Interviewer: A tryptophan sits on a helix at the binding site of our target, a RelE/ParE family toxin from a type II toxin-antitoxin system of Alphaproteobacteria.

The target sequence is: MKVLSCSLKATEDVGAIWDYSADRWGPDQAERYTAAIRDVCRALANGQKRGRPSTVRPGYMKCTSGSHIIWLRDTGDALEVVRVLHSAQDTERNLHD

The starting 90-residue minibinder is: MSERERHVARLKEMVREYIRKAREAAKRVRENRETIYRLIDRLERKLEKTDDPNRIVEMNFMAMSLFKRLKAGRKITPAYIDEFRRRVLQ

Predicted starting complex, target first:
Amino acid sequence: MKVLSCSLKATEDVGAIWDYSADRWGPDQAERYTAAIRDVCRALANGQKRGRPSTVRPGYMKCTSGSHIIWLRDTGDALEVVRVLHSAQDTERNLHD
Amino acid sequence: MSERERHVARLKEMVREYIRKAREAAKRVRENRETIYRLIDRLERKLEKTDDPNRIVEMNFMAMSLFKRLKAGRKITPAYIDEFRRRVLQ
């Protein structure tokens, strides 16, 4: 089991997803959707779920939750959620920066 | 200070900001306002006692969710209060 951590940018990403979802479908749906993202992150840290390695960025992994891709970095002792981006975006290019 | 300690400190700062925002938003609540203040106070006390990053991230989303519901003028139901209290005590 790895220690789960979350970058400041990833935390902001989930906040924006919450805002968008709440505006569109209400706060209860926003909570359910973002809770699902958190559950995937916990499952990845517990070893109950495995991400797919990135072919472009060594040490980076990705996992899907709903319409979003959770991007993670394995730092050896920790699994860090780096970004949570909509799957329709070019997410590997957005990670470049 | 270690990189882990700096990370924990930054995460705690994010939670404290949502706690501050939630307290400000709670001033406009007419029903259950005192109970909501007590939940926020319990969350804040728990935050100061933990250095577990997984727990702190969960506390961040708890504080964020509460703030955003309050800001949107959404009712804070007894069921929401009970679940929030349970998560704080974990």

How are swaps judged?

Designer: Every structure and change in binding here is computed, not measured. Each trial alters the best binder so far, called the parent.

Interviewer: Binder Met14 rests against target Leu8 and Thr11. Would Met14 to Phe make the complex more or less stable?

Designer: Less stable, by prediction. The binder cannot be placed reliably, so I can only suggest that a rigid ring fits less well than flexible methionine.

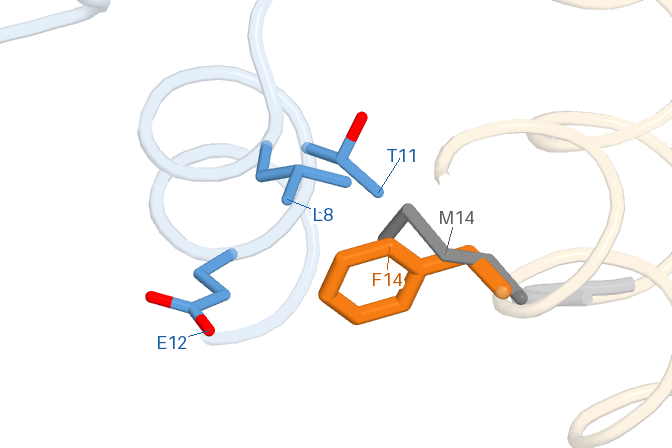
Met14 to Phe, with the old side chain gray, the new one orange, and target Leu8, Thr11 and Glu12 blue. In every panel, a dashed line is a polar contact in that particular model; the text goes by what most predictions agree on, which may be fewer bonds.

Interviewer: Binder Phe61 lies against target Val14 and Arg38. Is binding lower or higher after Phe61 to Gln?

Designer: Much lower in the prediction, with no dependable arrangement of the complex. A polar amide probably cannot replace the ring's broad nonpolar surface.

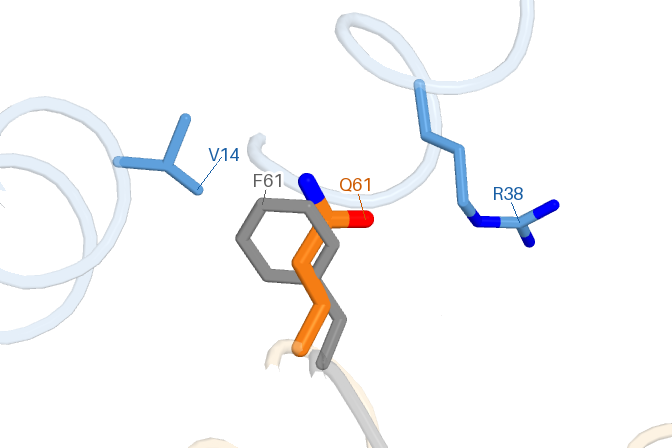
Phe61 to Gln, with target Val14 and Arg38.

Interviewer: Binder Arg69 forms a salt bridge with target Asp28. Does Arg69 to Met improve binding?

Designer: Yes, predicted binding goes up, and this becomes the parent. Methionine settles against target Trp18 and Glu31, while binder Ala72 reaches target Pro27. Covering the tryptophan may be worth more than the charge pair.

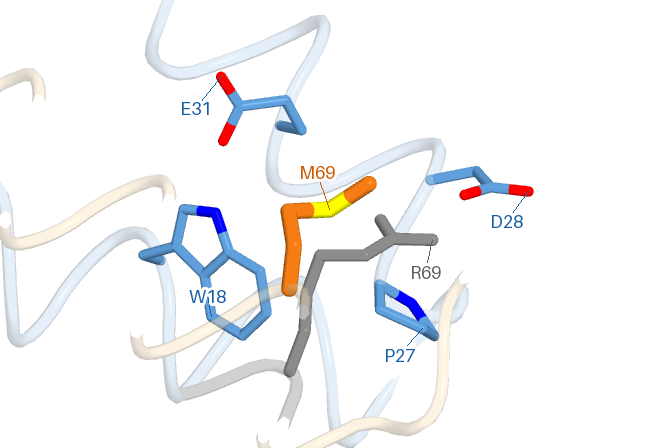
Arg69 to Met, with target Trp18, Pro27, Asp28 and Glu31.

Interviewer: Binder Ser65 hydrogen-bonds to target Glu31. Does Ser65 to Arg leave affinity intact?

Designer: No, modelled affinity drops. Arginine pairs with Glu31, but salt bridges to target Arg42 and Asp39 disappear, and binder Met69 leaves Glu31. The longer side chain may crowd its neighbours.

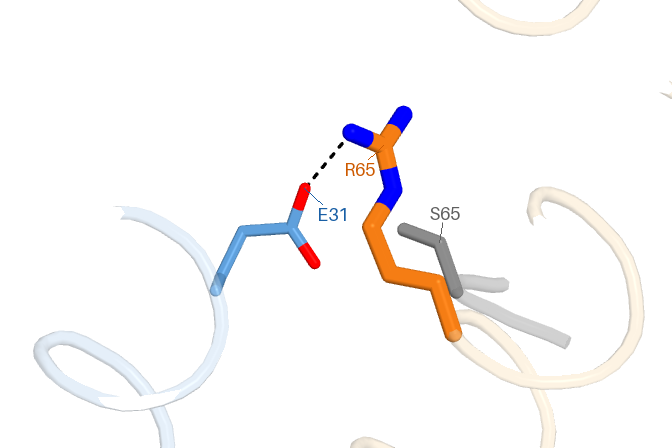
Ser65 to Arg, with target Glu31.

Interviewer: Binder Lys68 lies along target Gly15 and Trp18 and pairs with Asp19. Would Lys68 to Trp make the complex more or less stable?

Designer: Far less stable, as computed, and the binder's placement is uncertain. Tryptophan gives up the charge and is probably too bulky here.

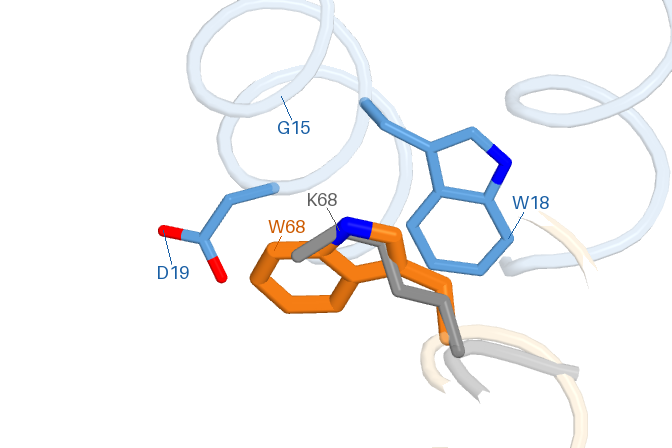
Lys68 to Trp, with target Gly15, Trp18 and Asp19.

Interviewer: Binder Met69 touches target Trp18 and Glu31. Is binding lower or higher after Met69 to Ala?

Designer: Predicted binding is lower. Alanine only grazes Trp18, and binder Ala72 loses target Pro27. That suggests methionine contributes packing in this parent, beyond simply replacing arginine.

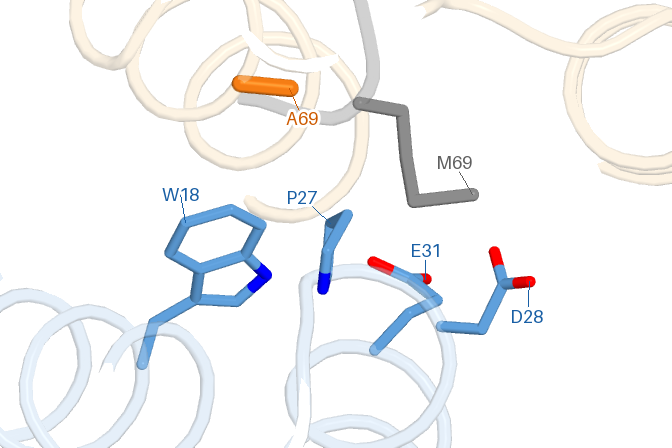
Met69 to Ala, with target Trp18, Pro27, Asp28 and Glu31.

Interviewer: Binder Arg55 has no lasting target contact, and Val57 touches target Cys6. Do Arg55 to Leu and Val57 to Phe together improve binding?

Designer: Yes, computed binding rises, and both carry forward. Phe57 nestles among target Leu4, Ser5, Cys6, Arg38, Cys41 and Val81, while Leu55 finds no steady partner. The binder shifts, its first helix gaining contacts with target Val3 and Ser5. The ring plausibly fills a hollow between strands and helix, though this trial cannot separate the swaps.

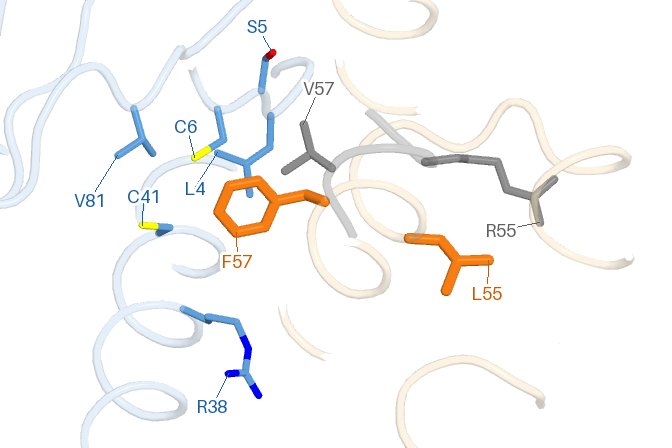
Val57 to Phe and Arg55 to Leu, with target Leu4, Ser5, Cys6, Arg38, Cys41 and Val81.

Interviewer: Binder Phe61 now touches target Cys6, Thr11, Val14 and Arg38. Does Phe61 to Val leave affinity intact?

Designer: No, predicted affinity falls sharply. Valine reaches only Arg38, and binder Arg10 loses target Ser5 and Glu80. With glutamine also faring badly, this position seems to need both size and nonpolar character.

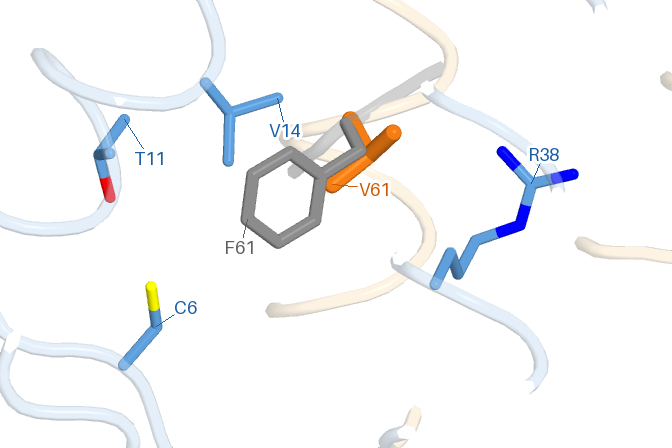
Phe61 to Val, with target Cys6, Thr11, Val14 and Arg38.

Interviewer: His7, in the binder's first helix, touches and hydrogen-bonds to target Ser5. Would His7 to Ile make the complex more or less stable?

Designer: More stable, by prediction, giving a new parent. Isoleucine loses the hydrogen bond but lies across target Val3 and Ser5. Nonpolar packing probably suits this strand better.

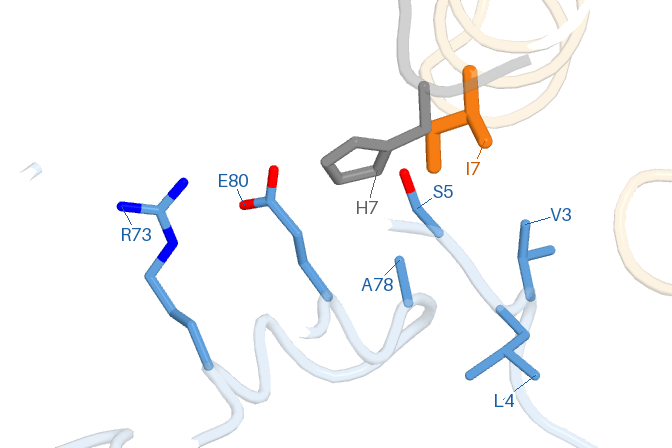
His7 to Ile, with target Val3, Leu4, Ser5 and Glu80.

Interviewer: Binder Glu3 hydrogen-bonds to target Thr75, near the similarly charged Asp77. Is binding lower or higher after Glu3 to Arg?

Designer: Neither; it is predicted to be essentially the same, so the parent stays. Arginine keeps the hydrogen bond and pairs with Asp77, while binder Ile7 loses target Ser5. A salt bridge at the rim may be worth little, since water competes for both charges.

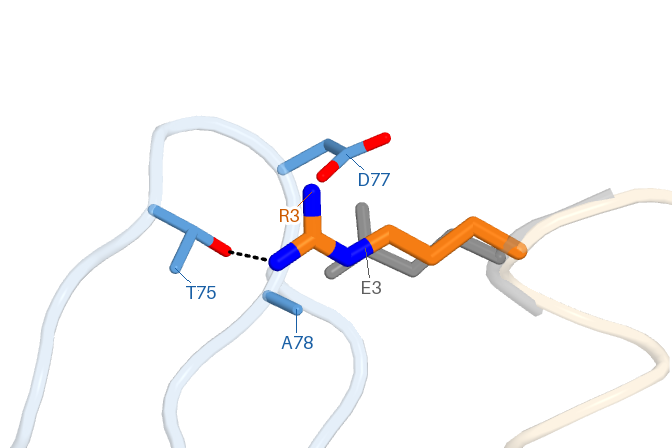
Glu3 to Arg, with target Thr75, Asp77 and Ala78.

Interviewer: Binder Met69 now touches target Trp18 and Pro27, and Arg74, in a binder loop, touches Pro27 and pairs with target Asp23. Do Met69 to Ala and Arg74 to Val improve binding?

Designer: No, expected binding stays about the same, and neither is kept. Ala69 still meets Trp18, and Val74 meets Pro27. Alanine's earlier cost may be masked by valine or depend on the parent; the contacts don't settle it.

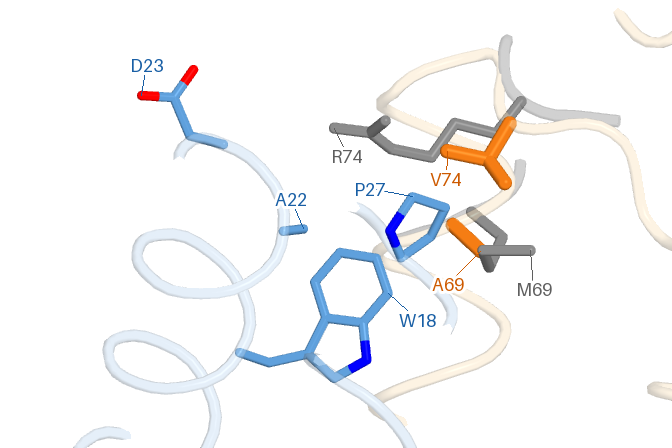
Arg74 to Val and Met69 to Ala, with target Trp18, Ala22, Asp23 and Pro27.

Interviewer: Binder Phe57 sits between the target's strands and its helix bearing Arg38 and Cys41. Does Phe57 to Ala leave affinity intact?

Designer: No, modelled affinity drops steeply. Alanine just brushes target Cys6, and the binder's first helix loses contacts with target Val3 and Thr75. Removing the ring probably leaves the hollow empty.

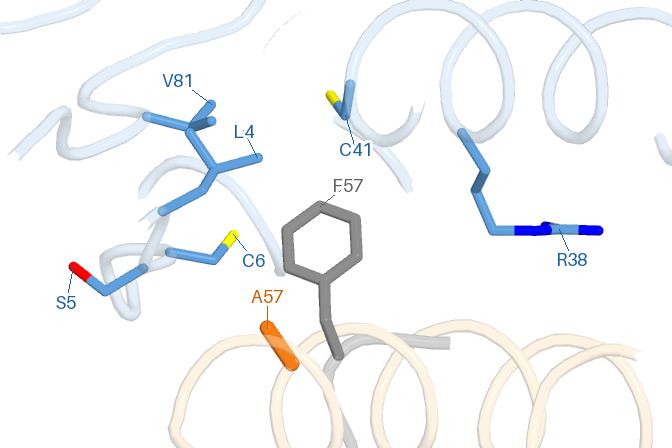
Phe57 to Ala, with target Leu4, Ser5, Cys6, Arg38, Cys41 and Val81.

Interviewer: Binder Met62 skims target Glu31 and Arg38, while binder Arg74 meets target Asp23 and Pro27. Would Met62 to Tyr with Arg74 to Gly make the complex more or less stable?

Designer: Less stable, as computed. Tyr62 hydrogen-bonds to Arg38 and leans on it, but binder Phe57 and Glu58 lose their packing there, and Gly74 holds nothing steadily. Either swap could be responsible.

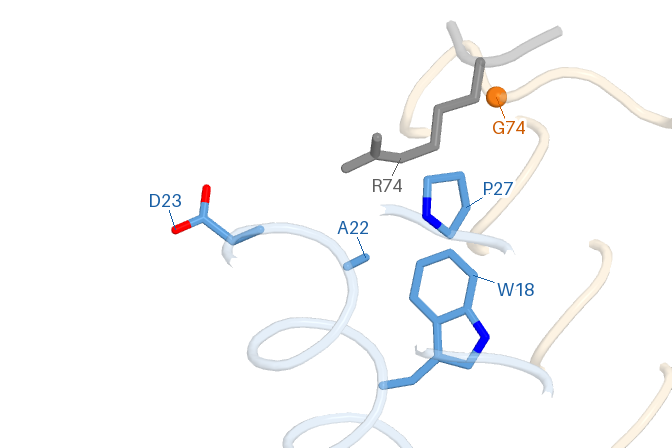
Arg74 to Gly, with target Trp18, Ala22, Asp23 and Pro27.

Interviewer: Binder Asn54 touches target Met1 and hydrogen-bonds to the Leu4 backbone. Is binding lower or higher after Asn54 to Tyr?

Designer: Essentially unchanged in the prediction, so asparagine stays. Tyrosine touches target Met1, Leu4, Arg42 and Ala45, and bonds to the Lys2 backbone instead. The contacts don't explain why this wider reach gains nothing.

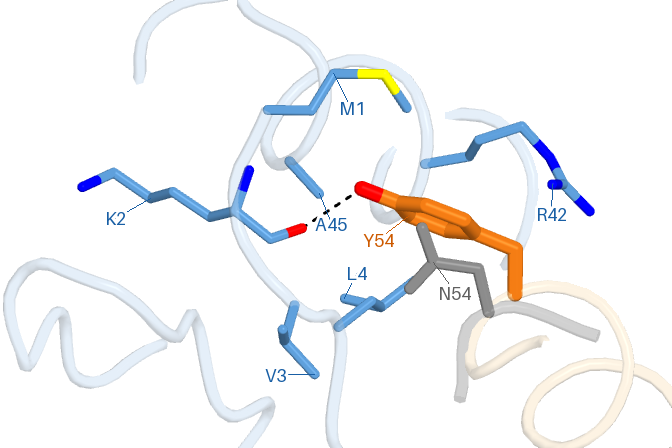
Asn54 to Tyr, with target Met1, Lys2, Leu4, Arg42 and Ala45.

Interviewer: Back at binder Phe57, which spans target Leu4 to Cys6, Arg38, Cys41 and Val81, does Phe57 to Val improve binding?

Designer: No, it is predicted to bind worse. Valine keeps the first strand but misses Arg38, Cys41 and Val81. Binder Leu55 is still present, so this isolates the ring's benefit. Alanine, valine and phenylalanine fare progressively better, consistent with filling a hollow.

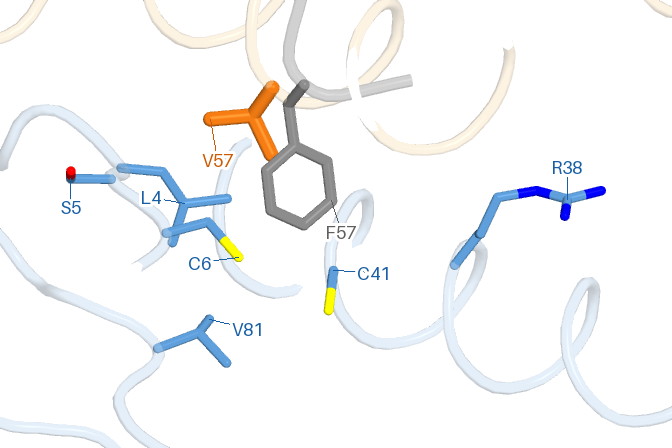
Phe57 to Val, with target Leu4, Ser5, Cys6, Arg38, Cys41 and Val81.

Interviewer: Binder Met62 only skims target Glu31 and Arg38, and binder Ala72 has no steady partner. Do Met62 to Ala and Ala72 to Tyr leave affinity intact?

Designer: Predicted affinity actually increases, and both join the parent. Tyr72 lies against target Trp18, Ala22 and Pro27 and hydrogen-bonds to the Ala22 backbone. Binder Met64 also reaches Trp18, though Phe57 and Phe61 shed some contacts, and Ala62 makes no lasting ones. Enclosing the tryptophan is a plausible reason, but neither swap is tested alone.

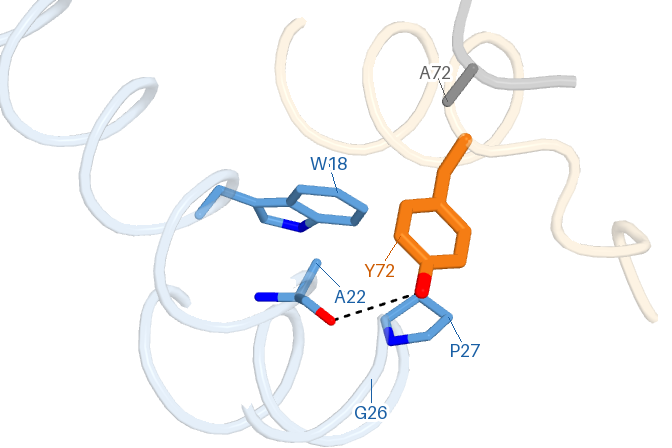
Ala72 to Tyr, with target Trp18, Ala22, Gly26 and Pro27.

Interviewer: Binder Arg87 rests on target Arg38, close to its positive charge and that of Arg42. Would Arg87 to Tyr make the complex more or less stable?

Designer: About equally stable, as modelled, so arginine stays. Tyrosine only grazes both target arginines. Lost packing may cancel any relief from repulsion.

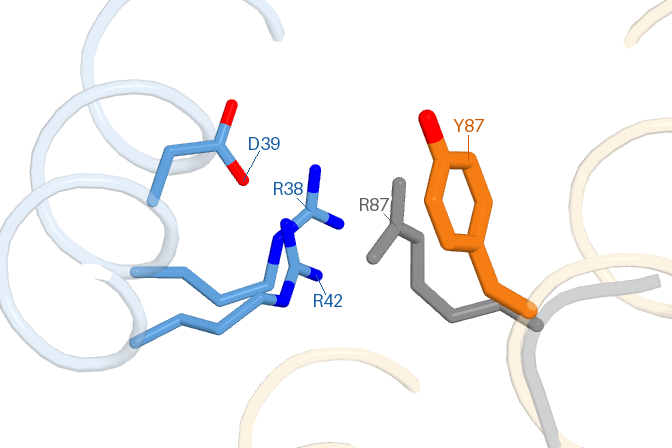
Arg87 to Tyr, with target Arg38, Asp39 and Arg42.

Interviewer: Which design is best overall?

Designer: The one carrying His7 to Ile, Arg55 to Leu, Val57 to Phe, Met62 to Ala, Arg69 to Met and Ala72 to Tyr. It is predicted to bind far better than the start, with a confidently modelled interface.

Its sequence is: MSERERIVARLKEMVREYIRKAREAAKRVRENRETIYRLIDRLERKLEKTDDPNLIFEMNFAAMSLFKMLKYGRKITPAYIDEFRRRVLQ

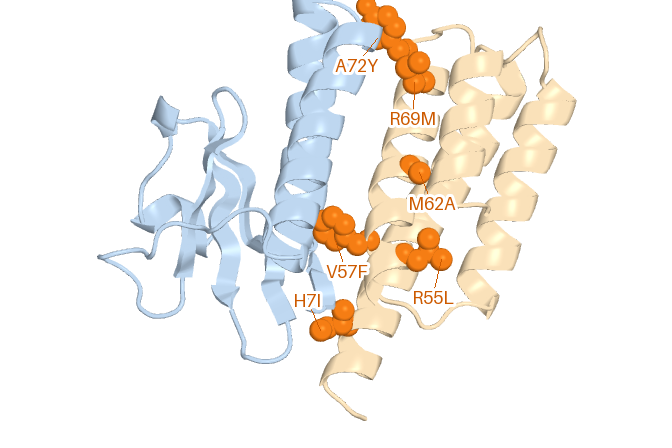
The final complex, with the target pale blue, the binder pale orange, and side chains that differ from the start as orange spheres.

Interviewer: What does this target want from a binder?

Designer: The predictions favor large nonpolar rings on the binder's third helix: Phe57 between the target's strands and helix, and Phe61 against target Val14 and Arg38. Around target Trp18, they favor a slender, positive Lys68 that reaches target Asp19, Met69 in at least some settings, and Tyr72 when accompanied by Ala62. On the binder's first helix, they prefer nonpolar Ile7 and flexible Met14.

They argue against shrinking binder positions 57 or 61, or putting bulkier residues at 14, 65 or 68. An added salt bridge or extra contacts need not improve predicted binding, especially when existing contacts are lost in exchange.